# Nanobody design against a Parcubacteria plasmid stabilization protein

The target was a plasmid stabilization protein from the Parcubacteria group, or possibly one domain of it.

Target sequence: MTRIFFRPKALAGLGVAPRKYQLIINEAIRILEQGLFPPHTKKLEDSMDGYRTRVGRWRILFTLKSGEIEVVDIFLKKGKSDYKRRY

Starting nanobody, numbered sequentially along the chain: QVQLQESGGGLVQAGGSLRLSCAASGGTFGINRVGWFRQAPGKEREFVAASLGGGAFIYYADSVRGRFTISRDNAKNTVYLEMNSLKPEDTAVYYCAARRLSDRVPVTLPNYDFWGQGTQVTVSS

Folding the sequences together gives this model.
């Protein structure tokens, strides 16, 4: 099983999401813990080991390094976003 | 300093239910990580469930998923573990734990700042 770590801002971001999306995002994190990528996951070219999972307008930013996943940010995308600044 | 006090343990027959409580004093759970762990005789302490971000993220060990529910009551500064469909292998001392949100923190590892003294759950066949 892959170890999952949260940065505080990711938990704060999840905390402001509607409950429906909190549940969907929780399931996406469970899929990551199983060593799989959830649907709509892409590697980000402009970040070291960075990935983005899309859930509607919500984004889960995480890194995968040495068998560990760090969830860096969870946020509502309101337009063009610079994922690099969030890491 | 935050102190944690578990209650609600006891003896129950297989298939039965129990609800454990973890009350905090000297502080609040807030957005802190709260977890339940258990330890059977002769075994290592194992993760059961966690509630993070004030309940925004909830995670269960595979062995209890679908049977156990973690929840909280902010007004009572209390976290609960509702245990249903209990099995003899659920027999253990159950511990409540909390960790202040500070840096990155693993969901399942036992590096928590505050621990209760534990409450015994015994499931007879």
């Amino acid at each position: 099983m892959t170890r999952i770590f949260f940065r505080p801002k990711a938990l704060a971001g999840l905390g402001v999401a509607p409950r429906k999306y909190q549940l969907i995002i929780n399931e996406a994190i469970r899929i990551l813990e199983q060593g799989l990528f959830p649907p709509h996951t892409k590697k980000l070219e402009d970040s070291m080991d960075g990935y983005r999972t899309r859930v509607g307008r919500w984004r889960i930013l995480f890194t995968l390094k040495s068998g560990e996943i760090e969830v860096v940010d969870i946020f509502l995308k309101k337009g063009k976003s610079d994922y690099k600044r969030r890491y | 300093q935050v102190q944690l006090q578990e209650s609600g343990g006891g003896l129950v027959q297989a298939g039965g239910s129990l609800r454990l409580s973890c009350a905090a004093s000297g502080g609040t759970f807030g957005i802190n990580r709260v977890g339940w762990f258990r330890q059977a005789p002769g075994k290592e302490r194992e993760f059961v469930a966690a509630s993070l971000g004030g309940g925004a993220f909830i995670y269960y060990a595979d062995s209890v998923r679908g049977r156990f529910t973690i929840s909280r009551d902010n007004a009572k500064n209390t976290v609960y573990l509702e245990m249903n469909s209990l099995k003899p292998e659920d027999t253990a001392v159950y511990y409540c734990a909390a960790r202040r949100l500070s840096d990155r923190v693993p969901v399942t590892l036992p590096n928590y700042d505050f621990w209760g003294q534990g409450t015994q759950v015994t499931v007879s066949s």

All structures and binding effects here are model predictions, not experimental findings.

## 1. N32D and N111D

The mutations were N32D in CDR1 and N111D in CDR3, and the predicted hold on the target became tighter. The starting nanobody had no reliable placement on the target for comparison. Neither aspartate made a lasting contact, although their negative charge may have suited a target rich in arginine and lysine. The pair became the working design, their separate contributions unknown.

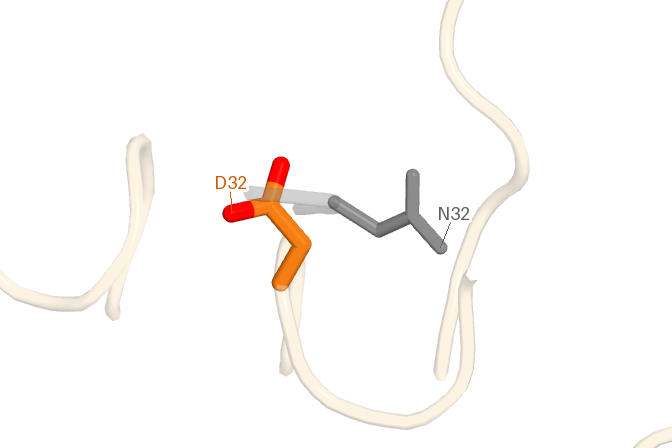
N32D is shown with no target residue close enough to draw; close-ups use gray for the old side chain, orange for the new and blue for the target. Only one of the repeated predictions is pictured each time, with dashes for its possible hydrogen bonds; only those that persist from model to model count as bonds in the text.

## 2. F57T

F57T, in CDR2, greatly hurt predicted binding and was dropped. The phenylalanine had rested against target F6, N26 and I29, spanning a strand and a helix. With threonine, the binder could not be placed reliably, suggesting that a small polar residue could not fill this largely hydrophobic site.

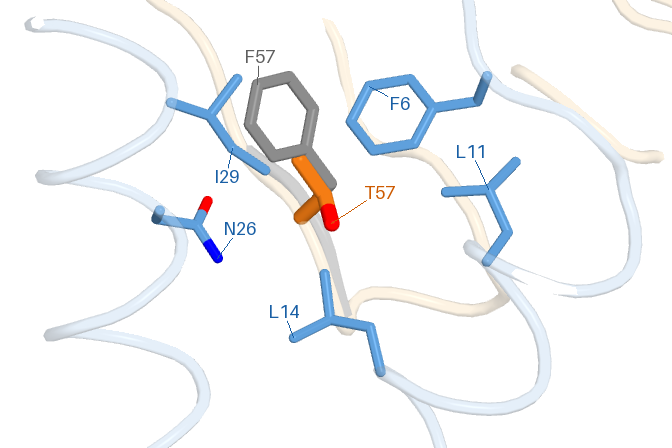
F57T is overlaid on the earlier design's pose, with target F6, L11, L14, N26 and I29.

## 3. I58T

With I58T in CDR2, the binder was predicted to bind more tightly. Both residues hydrogen-bonded to target N26 through the backbone, so the contacts did not explain the gain. Threonine may simply have suited the polar surroundings better. The mutation joined the working design.

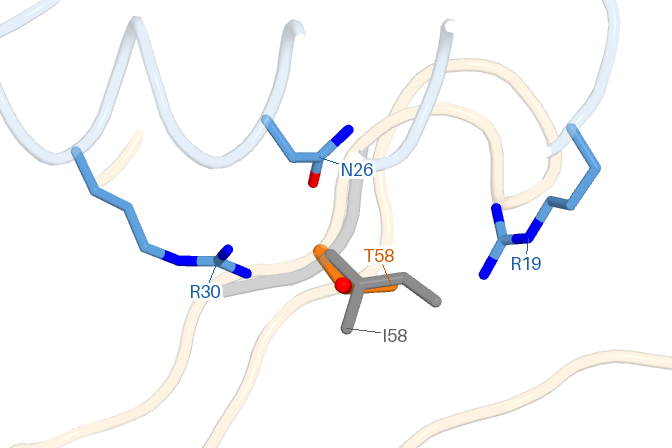
I58T is shown with target R19, N26 and R30.

## 4. G55F and D103G

For the binder carrying G55F in CDR2 and D103G in CDR3, predicted association was strongly disfavored relative to the working design. Position 55 kept its backbone hydrogen bond to target R19. D103 had grazed target F6, R7 and P8, and glycine no longer reached R7. Removing an acid near that arginine or restricting the CDR2 backbone could have been costly, but the effects were not separated. Neither mutation was kept.

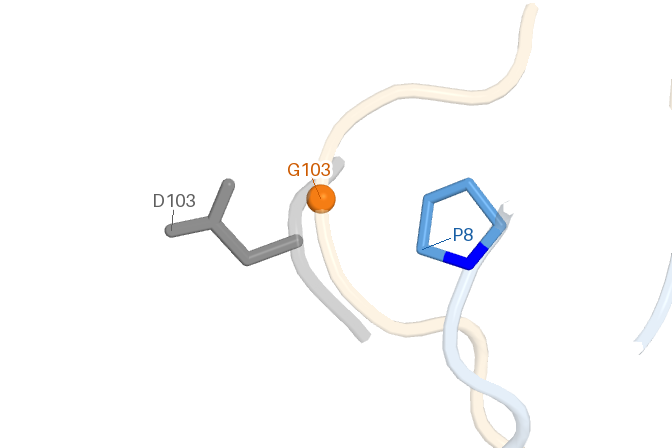
D103G is shown with target P8.

## 5. R104E

For the CDR3 variant R104E, modelled binding deteriorated sharply. The arginine had lain against target F5 and formed a salt bridge with target E68. Glutamate left the binder without a dependable pose, plausibly because it replaced that attraction with repulsion. R104 stayed.

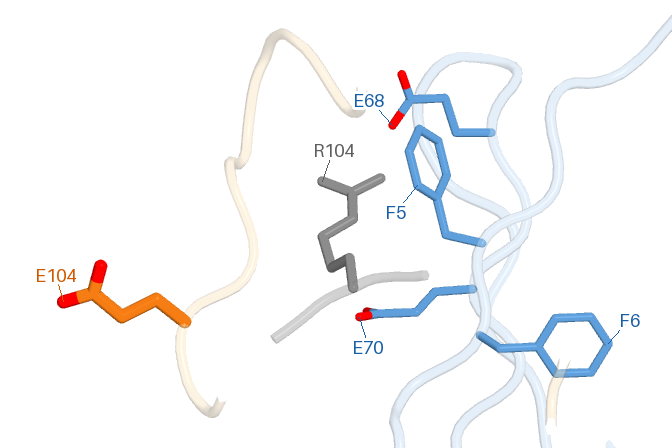
R104E is overlaid on the earlier design's pose, with target F5, F6, E68 and E70.

## 6. L109G

The mutation was L109G in CDR3, and the predicted hold became tighter. Leucine had leaned on target R3 and F5, whereas glycine made no persistent contact. Lost packing did not explain an improvement, though added flexibility may have helped the rest of the loop settle. L109G entered the working design.

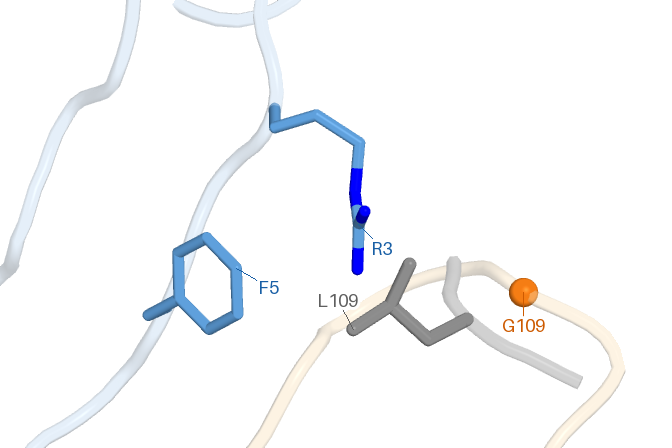
L109G is shown with target R3 and F5.

## 7. L52F and A56S

Together, the CDR2 mutations L52F and A56S neither helped nor hurt predicted binding appreciably. F52 met target F6 and L11, as leucine had. S56 preserved alanine's contact with target L14 and backbone hydrogen bond to N26, and also reached Q22.

Elsewhere, binder V107 gained target I29, and binder D111 formed a salt bridge with target R3 and lay against F5, while binder V105 lost target L11. These shifts brought no net benefit, and the working design was unchanged.

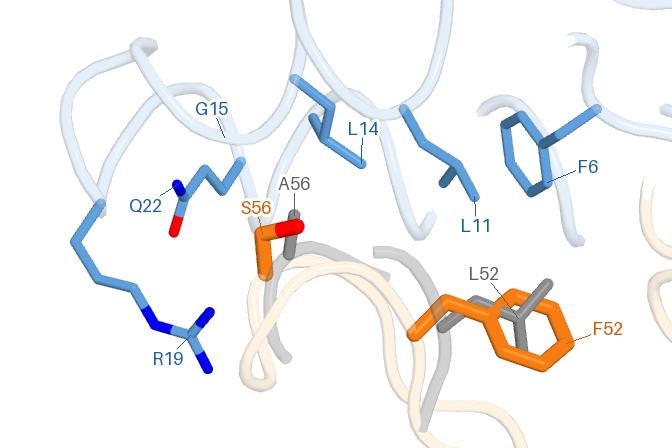
A56S and L52F are shown with target F6, L11, L14, G15, R19 and Q22.

## 8. L52F and S102G

With L52F and the CDR3 mutation S102G, the binder was predicted to bind much more loosely. F52 retained target L11 but lost F6, while position 102 only brushed target P8 before and after. Poorer packing at 52 was a possible cause, though a more flexible CDR3 could also have contributed. The pair was discarded.

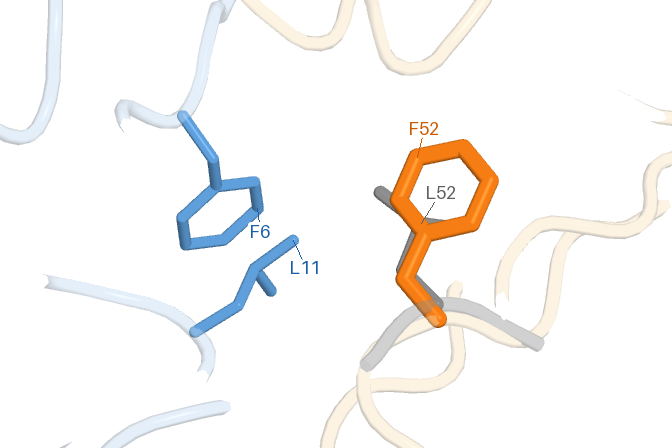
L52F is shown with target F6 and L11.

## 9. L52F

For the binder carrying L52F alone, computed association was strongly disfavored. The ring still touched target F6 and L11, so no missing contact at 52 explained the loss; its shape may have fitted less well than leucine's. Comparison with variant 7 suggested that A56S had offset the penalty there. L52 was retained.

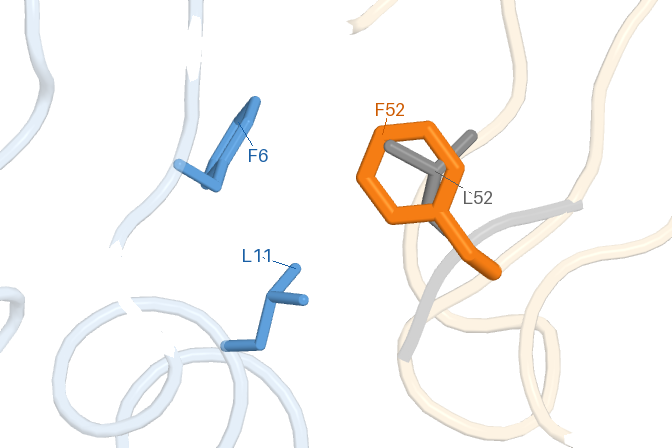
L52F is shown beside target F6 and L11.

## 10. R104E

For R104E, now in the background containing G109, predicted binding again deteriorated sharply. Arginine's packing against target F5 and salt bridge to E68 gave way to an uncertain binder position. The repeat supported the view that an acid was unsuitable here, and the variant was dropped.

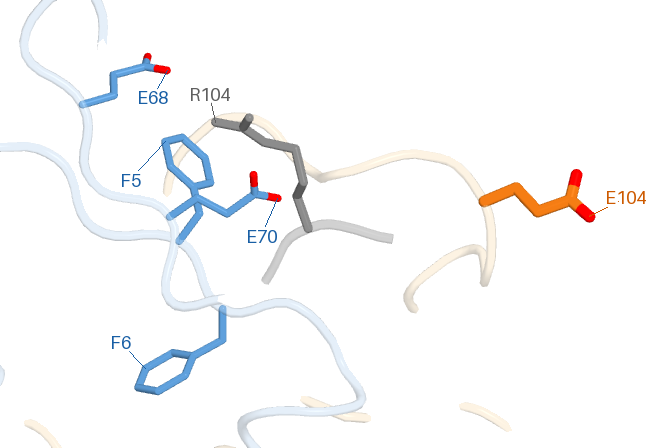
R104E is superimposed on the earlier design's pose, with target F5, F6, E68 and E70.

## 11. G30S and L52F

The mutations were G30S in CDR1 and L52F, and the modelled hold became much looser. Position 30 had no sustained target contact as either residue. F52 kept target L11 but lost F6. Since L52F alone had fared similarly, the serine was not needed to explain the result. Neither was carried forward.

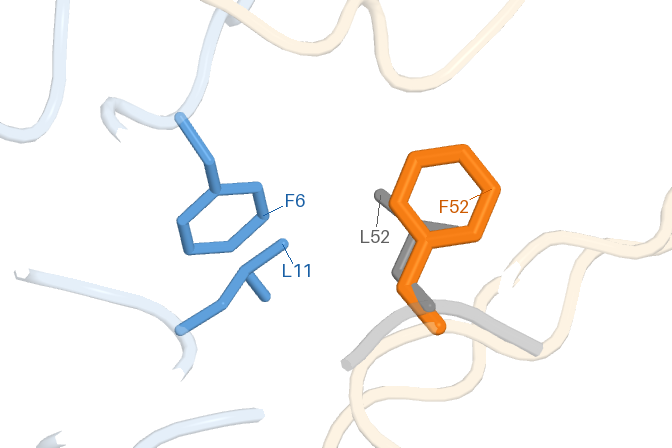
The L52F mutation is drawn with target F6 and L11.

## 12. F57V

F57V severely hurt predicted binding and was rejected. In the working design, the ring nestled among target F6, L14, N26 and I29; with valine, no trustworthy pose emerged. Valine is nonpolar yet fared much like threonine, suggesting that the site needed a large or aromatic side chain as well as hydrophobicity.

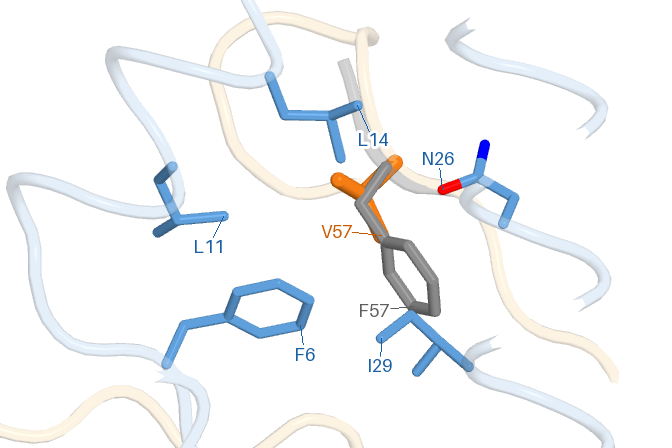
F57V is overlaid on the earlier design's pose, with target F6, L11, L14, N26 and I29.

## 13. A56Y

With A56Y, the binder was expected to bind much more loosely. Tyrosine kept the contact with target L14 and the backbone hydrogen bond to N26, and added target G15. However, binder F57 lost L14, and binder T58 lost its backbone hydrogen bond to N26. The bulky ring apparently displaced its neighbors, which the smaller serine had not done. A56 remained.

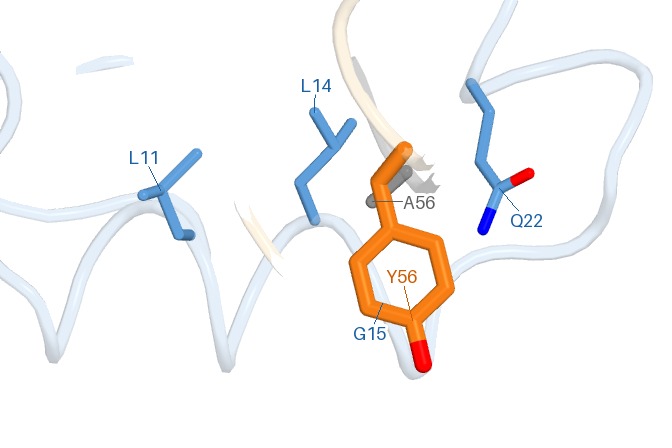
A56Y is shown with target L11, L14, G15 and Q22.

## 14. F29S and L52F

For the binder carrying F29S in CDR1 and L52F, predicted association was about on par with the working design. Position 29 made no stable target contact either way, and F52 kept target L11 but not F6. Binder L101 gained target P8, while binder F57 lost target L14. F29S appeared to compensate indirectly for L52F, but it was never tried alone. The working design stood.

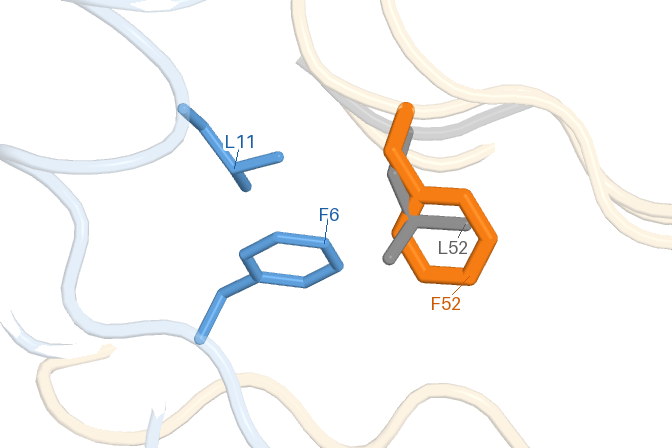
L52F appears with target F6 and L11.

## 15. L52R

For the L52R variant, computed binding deteriorated greatly. Leucine had sat against target F6 and L11, whereas arginine left the complex without a well-defined arrangement. A long, charged side chain was probably ill suited to this nonpolar patch, and the mutation was set aside.

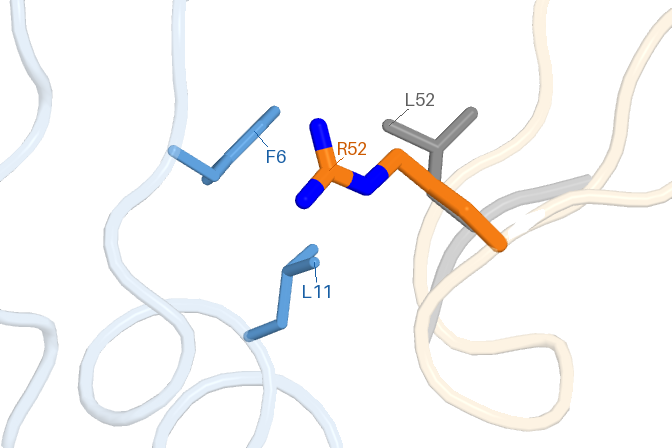
L52R is overlaid on the earlier design's pose, with target F6 and L11.

## 16. R104I

The mutation was R104I, and the predicted hold became far looser. No reliable pose remained in place of arginine's contacts with target F5 and E68. Isoleucine could neither repel E68 nor pair with it, so repulsion alone was unlikely to explain the earlier glutamate results. Arginine's reach and positive charge seemed valuable, and it was kept.

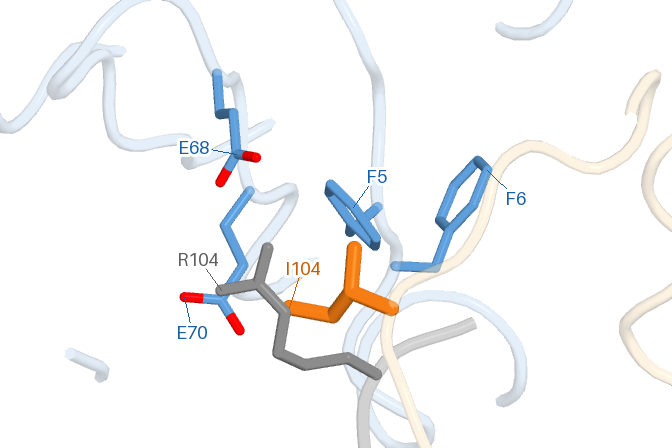
R104I is overlaid on the earlier design's pose, with target F5, F6, E68 and E70.

## 17. Y59M

Y59M, in CDR2, hurt predicted binding. Tyrosine had both rested against target E33 and hydrogen-bonded to it. Methionine preserved only the packing, so the missing hydroxyl was a likely cause. The loss was milder than those at positions 57 and 104, but Y59 was retained.

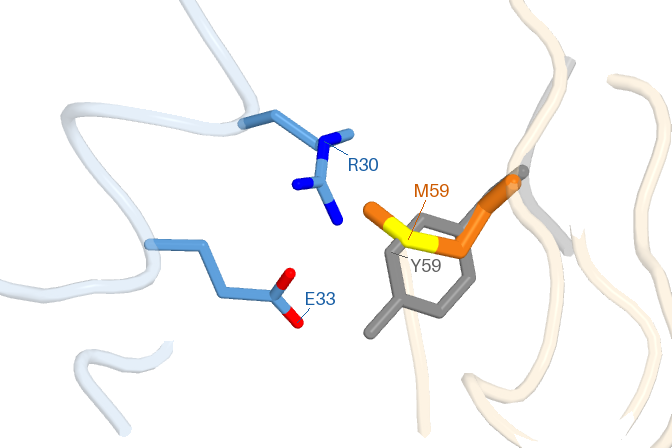
Y59M is shown with target R30 and E33.

## The final design and what the target favors

The best design was variant 6, carrying N32D, I58T, L109G and N111D. Its predicted binding was far better than that of the starting nanobody, and its interface was modelled with confidence.

Final sequence: QVQLQESGGGLVQAGGSLRLSCAASGGTFGIDRVGWFRQAPGKEREFVAASLGGGAFTYYADSVRGRFTISRDNAKNTVYLEMNSLKPEDTAVYYCAARRLSDRVPVTGPDYDFWGQGTQVTVSS

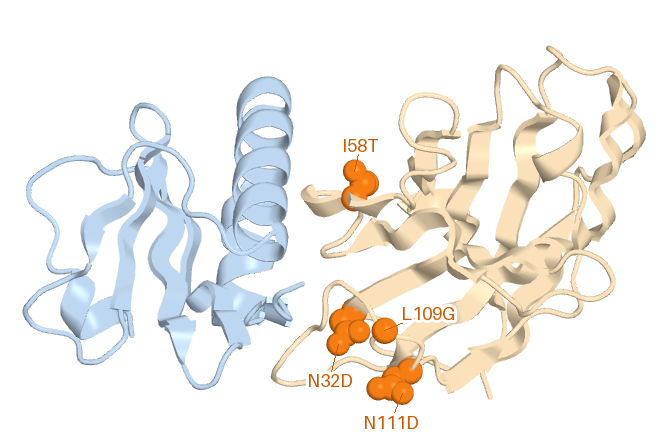
The final complex is shown with the target in pale blue, the binder in pale orange and side chains that differ from the start as orange spheres.

The predictions favored an interface carried by CDR2 and CDR3. In CDR2, they preferred leucine at 52 against target F6 and L11, a large aromatic at 57 among target F6, L14, N26 and I29, and tyrosine at 59 to hydrogen-bond with target E33. A small residue at 56 and threonine at 58 suited the stretch whose backbone bonded to target N26.

In CDR3, they favored arginine at 104, against target F5 and paired with E68. Binder V105 and V107 made backbone-to-backbone hydrogen bonds with target F6 and I4, respectively, with P106 resting on target F5, though these positions were never varied. Also untested was framework R65, which lay near the like-charged target R30.

Away from these anchors, the predictions favored glycine at 109 and the aspartate pair at 32 and 111, none in lasting contact with the target. They argued against shrinking F57, adding bulk at 56, placing arginine or an uncompensated phenylalanine at 52, and giving up the salt bridge at 104 or the hydroxyl at 59.